# A nanobody against a DUF4404 family protein

The target is a DUF4404 family protein: MDSKAFEELKKDVQEIIDLLASKQNKEANNKLVEVSENLDELLDHAEEDEELVELGRYMVLLNQLHQKINA

The starting nanobody, numbered sequentially along its chain: QLQLVESGGGLVQAGGSMRLSCAASGTAYPYYVGWHRQAPGKQRELVAKITLISTSYDDSVKGRFTISRDNTKNTVYLQMNSLKVEDTAVYYCAALLQGGPISWYWGQGTQVTVSS

The predicted pose of the binder on its target:
Amino acid sequence: MDSKAFEELKKDVQEIIDLLASKQNKEANNKLVEVSENLDELLDHAEEDEELVELGRYMVLLNQLHQKINA
Amino acid sequence: QLQLVESGGGLVQAGGSMRLSCAASGTAYPYYVGWHRQAPGKQRELVAKITLISTSYDDSVKGRFTISRDNTKNTVYLQMNSLKVEDTAVYYCAALLQGGPISWYWGQGTQVTVSS
């Protein structure tokens, strides 16, 4: 379990939310794409159930943010 | 209970086309979907993967197979063109579904047979 990777993911998601709050949809989408690529890499290498569940929660959240950005 | 259901397999001549479908039961959305295949006597291999923003393919199917999703149906497709005899296998989809906790689910598999 790599707590540094989860802390970075948490900060990145907060950045997306902040960009949306300031109506910077293009910048939010660009950051979302970057974060999604990083999340996919983490999912590809996840070995433990707890890690998979937590990464899955972020994946669901990113899908929801993506829908909001492109609404 | 949540499940993934593959469909679309069957018998096709080499050079032909076939589309496989992977649908989650109920209203579940299939996240992080991979198509895998297993030929007789071989290990299961990832063929194609679709995520929120990207797709990827095994080198053996690049340019011939296309993975896509239809958000209105919560369904992921594998379009297989220019099929070869070596594509013969049982094809499985795997996805993360949220039933309560999010977890991996595998479909039952669908047979694809490519005849020369």

All structures and binding effects described here are inferred by computation, and none has been measured.

## The CDR1 tyrosines and the base of CDR3

The first variant combines Y31N in CDR1 with P101G in CDR3. Should these be adopted, the target is predicted to be held more weakly than by the starting design. Y31 rests against target M59, V60 and N63, while P101 makes no lasting contact. The variant cannot be placed reliably on the target, so a smaller nonpolar surface and a more flexible loop are both only possible causes. The starting design remains the current lead.

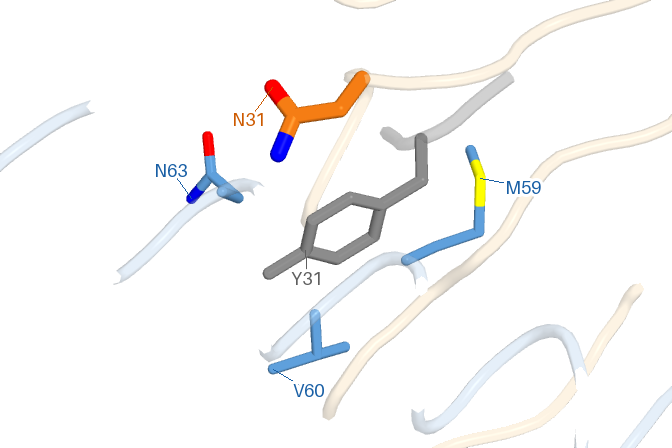
Y31N beside target M59, V60 and N63, with the old side chain gray, the new one orange and target residues blue. The close-ups each come from a single predicted structure, whose polar contacts are dashed; the text follows the consensus of the predictions, so the two can differ.

For the L96V variant, in CDR3, we'd expect weaker binding than the current lead's. L96 lies against target L52 and M59. Valine is one carbon shorter and may fail to span them, although no dependable model of the complex emerges to show this.

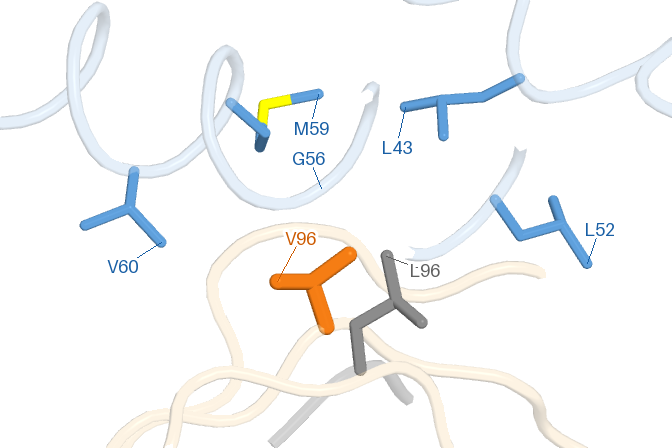
L96V among target L43, L52 and M59.

What Y31L, L52E and P101G together do to predicted binding is weaken it. They alter all three loops, including the CDR2 leucine that meets target L62, N63 and H66. The new arrangement is uncertain, and the loss cannot be assigned to any one substitution.

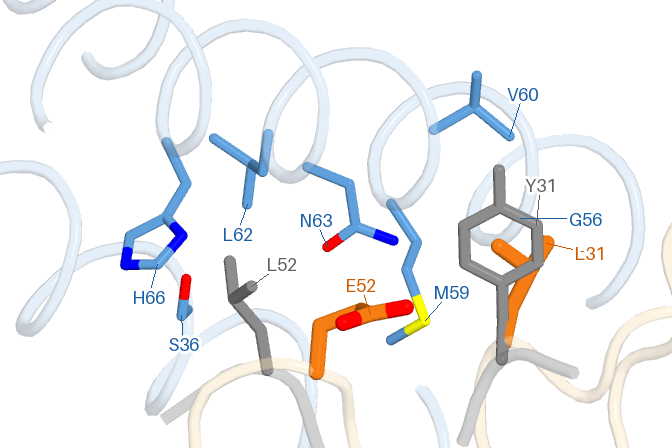
Y31L and L52E with target M59, V60, L62, N63 and H66.

Should Y31F, Y32K and L96G be adopted, a weaker hold on the target is expected. Y32 fits against target D40, L43 and M59, and hydrogen-bonds to target D44 and the backbone of D40. Removing its ring along with the L96 side chain plausibly strips away much nonpolar packing, but the variant's position on the target is unresolved.

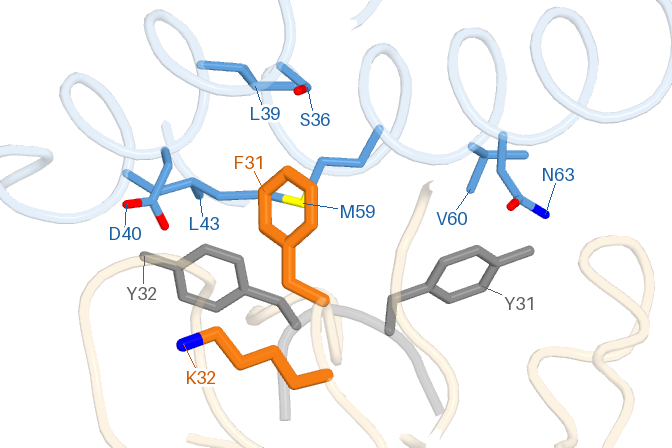
Y31F and Y32K near target D40, L43, M59 and V60.

For Y32F alone, we'd expect binding to fall below the current lead's. Phenylalanine keeps the ring and lacks only the hydroxyl, which suggests that polar bonding near target D40 and D44 matters here. No trustworthy complex is available to confirm that reading.

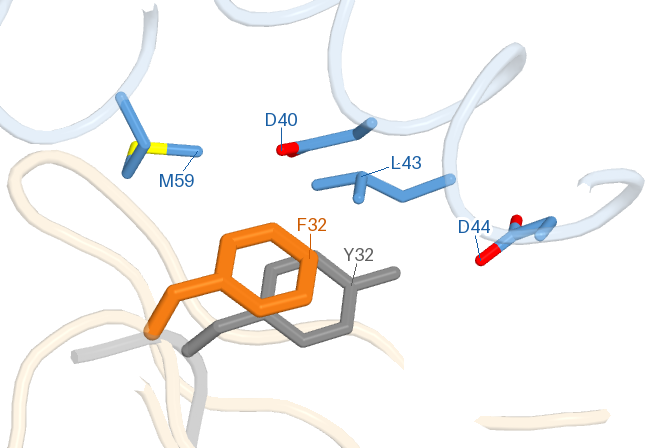
Y32F facing target D40, L43, D44 and M59.

## The acidic patch and the surrounding loops

What Y32R and the CDR2 substitution S54I do to computed binding is leave it about as it is. R32 trades tyrosine's packing and hydrogen bonds for a salt bridge to target D44. I54 lies along target S36, E37 and D40, where serine only grazed D40.

The binder shifts, bringing I53 against target L32, L62 and H66, while T51 loses target D40 and Y31 loses target V60. Gains and losses appear to cancel, and the current lead is unchanged.

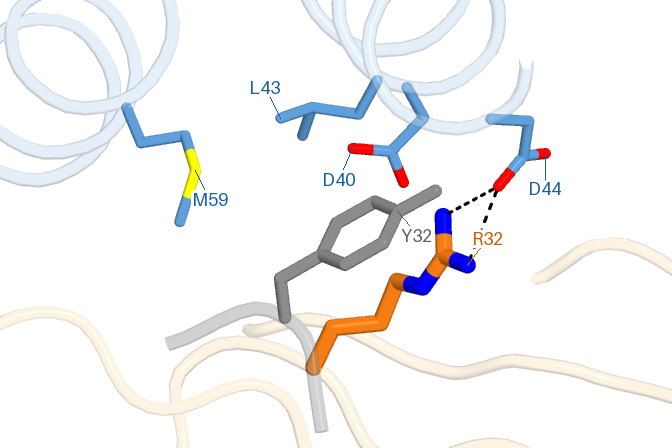
Y32R with target D40, L43, D44 and M59.

Should Y29F be adopted in CDR1, the target is predicted to be held more weakly. Y29 only brushes target N63, and the variant has no clear placement, so the contacts do not explain the loss.

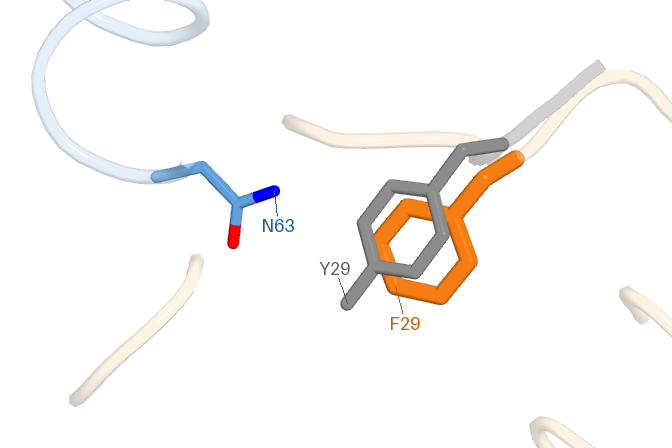
Y29F near target N63.

For the variant with P30L, Y32R and S54I, we'd expect stronger binding than the current lead's. R32 now forms salt bridges with both target D40 and D44, and binder K49 adds one to D40. I54 covers target V33, S36 and E37, and I53 reaches target H66. Meanwhile, Y31 leaves target N63, and binder L52 leaves target N63 and H66.

Only P30L separates this variant from the Y32R and S54I pair, so it makes the difference in this setting. Neither proline nor leucine touches the target steadily; replacing the rigid proline may let CDR1 present arginine better to the two carboxylates. All three substitutions pass into the current lead.

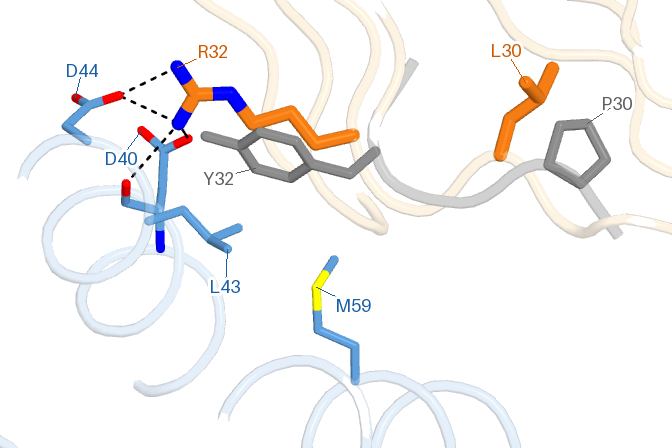
Y32R and P30L with target D40, L43, D44 and M59.

## The nonpolar face from target L52 to V60

What W104Y in CDR3 does to modelled binding is weaken it. In the current lead W104 makes only glancing contact with target L52, and the variant yields no reliable complex. The larger tryptophan ring may support the loop, but the contacts alone do not account for the result.

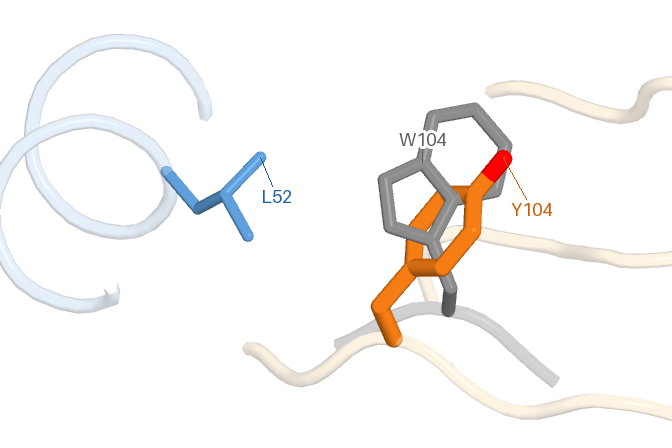
W104Y beside target L52.

Should Y31H and I102L be adopted, the predicted hold on the target will loosen. H31 keeps target V60 and hydrogen-bonds to target N63, but gives up target M59. In CDR3, L102 adds target R57 and V60 to the existing contact with G56. T51 moves from target D40 to M59, and binder L52 from target L62 to N63 and Q67. A more polar ring may suit this surface poorly, though neither substitution is tested alone.

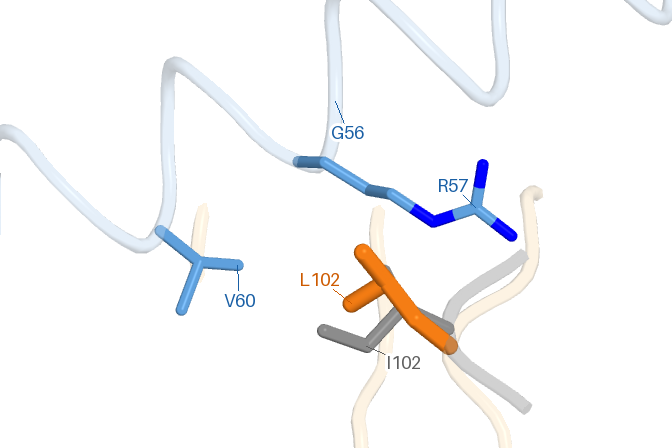
I102L near target G56, R57 and V60, with the old binder laid onto the new pose.

For Y31L by itself, we'd expect binding to be stronger than the current lead's. Leucine retains tyrosine's contacts with target M59 and V60, and its compact aliphatic shape may let neighboring residues settle better. R32 gains packing against target D40, I53 against target S36, and binder L52 exchanges target L62 for N63, although T51 loses its hold on target D40. Y31L is carried forward, so its earlier appearance in a losing combination was a poor guide to its value here.

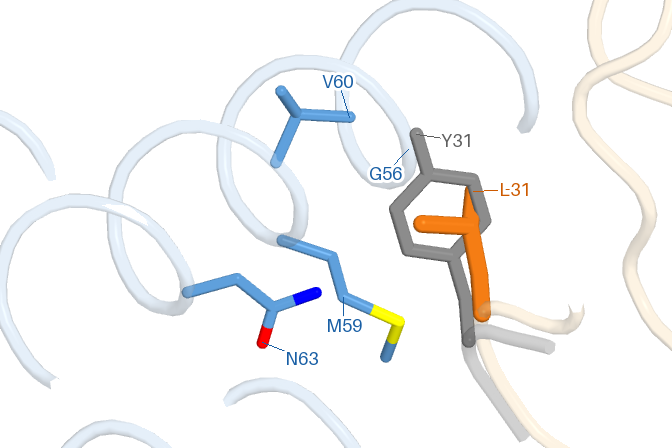
Y31L against target G56, M59, V60 and N63.

What Y29F and S103R jointly do to predicted binding is strengthen it. Both positions stay peripheral, with F29 skimming target N63 and R103 skimming target L52, as their predecessors did. Elsewhere in CDR3, Q98 gains target V60 and I102 gains target V53, while R32 loses its packing against target D40. The benefit may be an indirect adjustment of the loops. Y29F alone was unfavorable, but in a different background, so the credit cannot be divided. Both join the current lead.

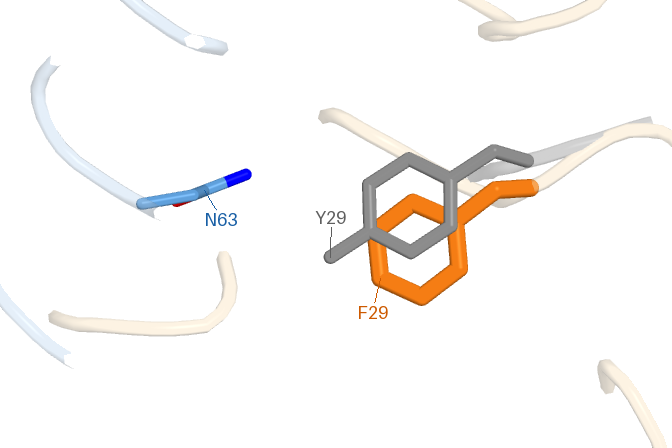
Y29F alongside target N63.

## Contacts around target D40 and V60

Should T51D and W104Y be adopted, the target is expected to be held far more weakly. T51, in CDR2, lightly touches target D40 and M59. Aspartate fits against that methionine but puts a negative charge close to target D40. Y104 loses tryptophan's contacts with target L43 and L52, L96 loses the same pair, and I102 parts from target V53. Charge repulsion and a loosened nonpolar cluster probably both contribute.

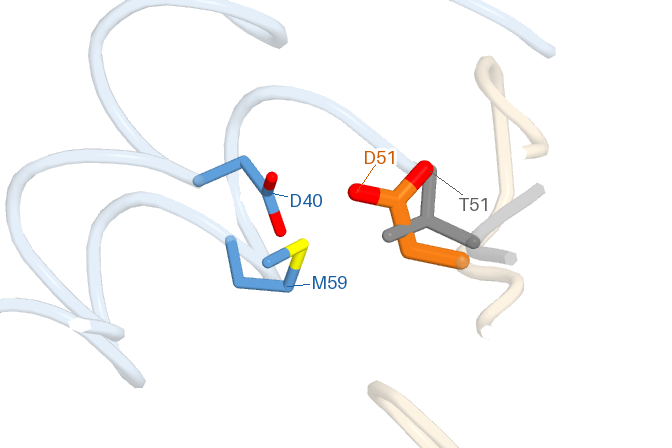
T51D next to target D40 and M59.

For the Q98E variant, we'd expect binding on par with the current lead's. Glutamine and glutamate have similar shapes and both lean on target V60, so the contact seems indifferent to the charge at the tip. Q98 stays.

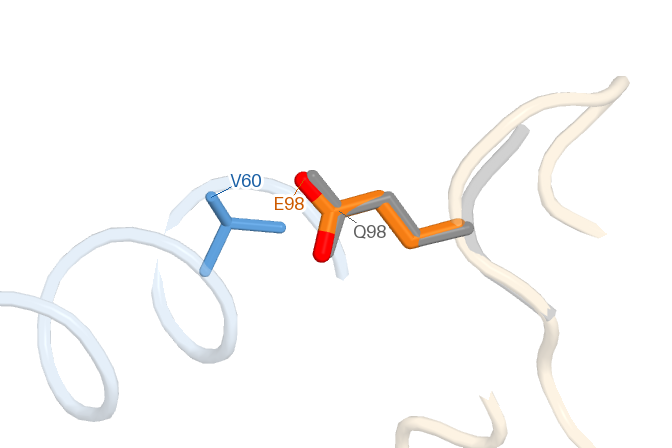
Q98E beside target V60.

What L31F, R32Y and I54T do to computed binding is weaken it greatly. They put a larger ring where leucine meets target V60, remove arginine's salt bridges to target D40 and D44, and shrink the side chain lying along target S36, E37 and D40. Any of these could be costly, and the modelled complex is too uncertain to tell them apart.

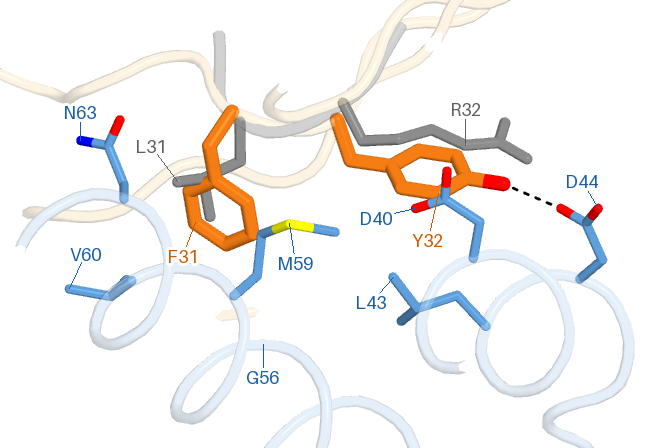
R32Y and L31F with target D40, D44, M59 and V60.

Should Q98L and W104I be adopted, a far weaker hold is predicted. L98 scarcely reaches target V60, and I104 keeps target L52 but not L43. L96 also loses target L52 and I102 loses target V53, although L31 gains target M59. As with tyrosine at 104, a smaller replacement accompanies poorer CDR3 packing, though Q98L may share the responsibility.

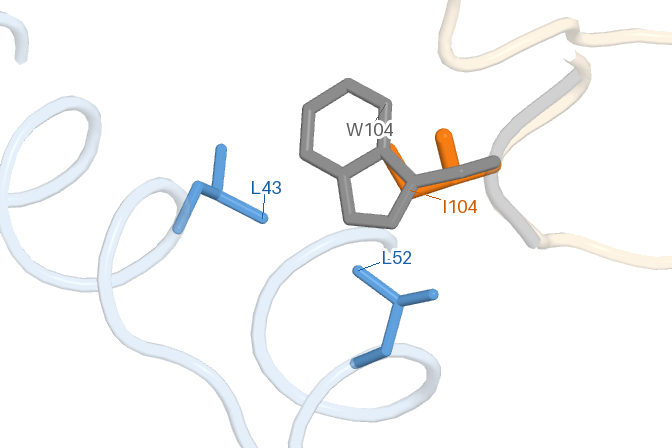
W104I with target L43 and L52.

## CDR2 along the helices

For the I54Y variant, we'd expect weaker binding than the current lead's. Tyrosine keeps target E37 and D40 but loses target S36. A branched aliphatic side chain appears to fit this helical surface better than a long, flat ring.

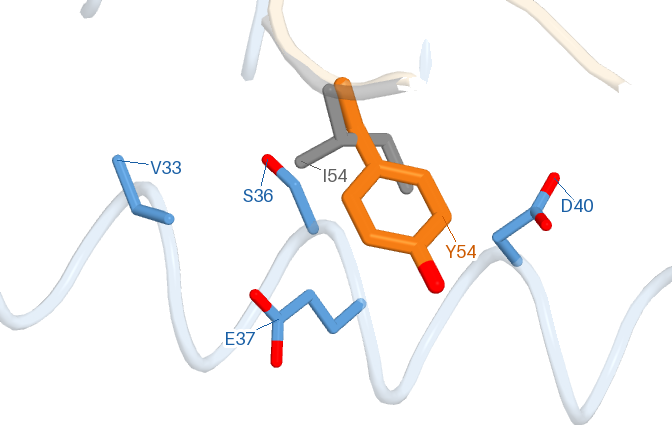
I54Y along target V33, S36, E37 and D40.

What the binder substitution L52E does to predicted binding is strengthen it, and it is kept. Glutamate rests against target N63 just as leucine does, and no new contact explains the gain. By now this position no longer lies against target L62 or H66, so a polar side chain may suit its surroundings better.

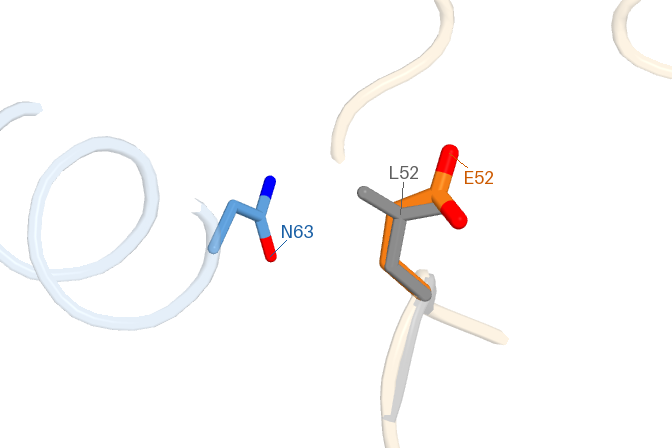
L52E beside target N63.

## The assembled interface

The best design carries Y29F, P30L, Y31L, Y32R, L52E, S54I and S103R. It is predicted to bind far better than the starting nanobody, and its interface is modelled with confidence.

Its sequence is: QLQLVESGGGLVQAGGSMRLSCAASGTAFLLRVGWHRQAPGKQRELVAKITEIITSYDDSVKGRFTISRDNTKNTVYLQMNSLKVEDTAVYYCAALLQGGPIRWYWGQGTQVTVSS

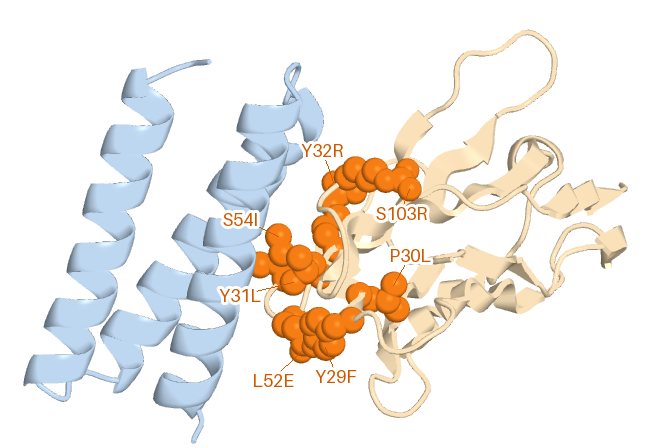
The whole final complex, with the target pale blue, the binder pale orange and the side chains that differ from the start as orange spheres.

The predictions favor positive charge facing target D40 and D44, supplied by binder R32 and K49, with a neutral residue at nearby position 51. The gain with R32 and I54 appears when leucine also replaces proline at 30.

Around this charged center they favor close nonpolar packing. I53 meets target L32, V33, S36, L62 and H66; I54 follows target S36, E37 and D40; and L31 covers target V60. In CDR3, L96, I102 and W104 together cover target L43, L52, V53 and G56. Glutamate is preferred to leucine at binder position 52 in the final setting, and position 98 accepts glutamine or glutamate.

The predictions argue against shortening L96, placing tyrosine at 54 or exchanging W104 for a smaller side chain. On the weaker evidence of combined substitutions, they also discourage asparagine or histidine at 31 and an acidic residue at 51, beside target D40.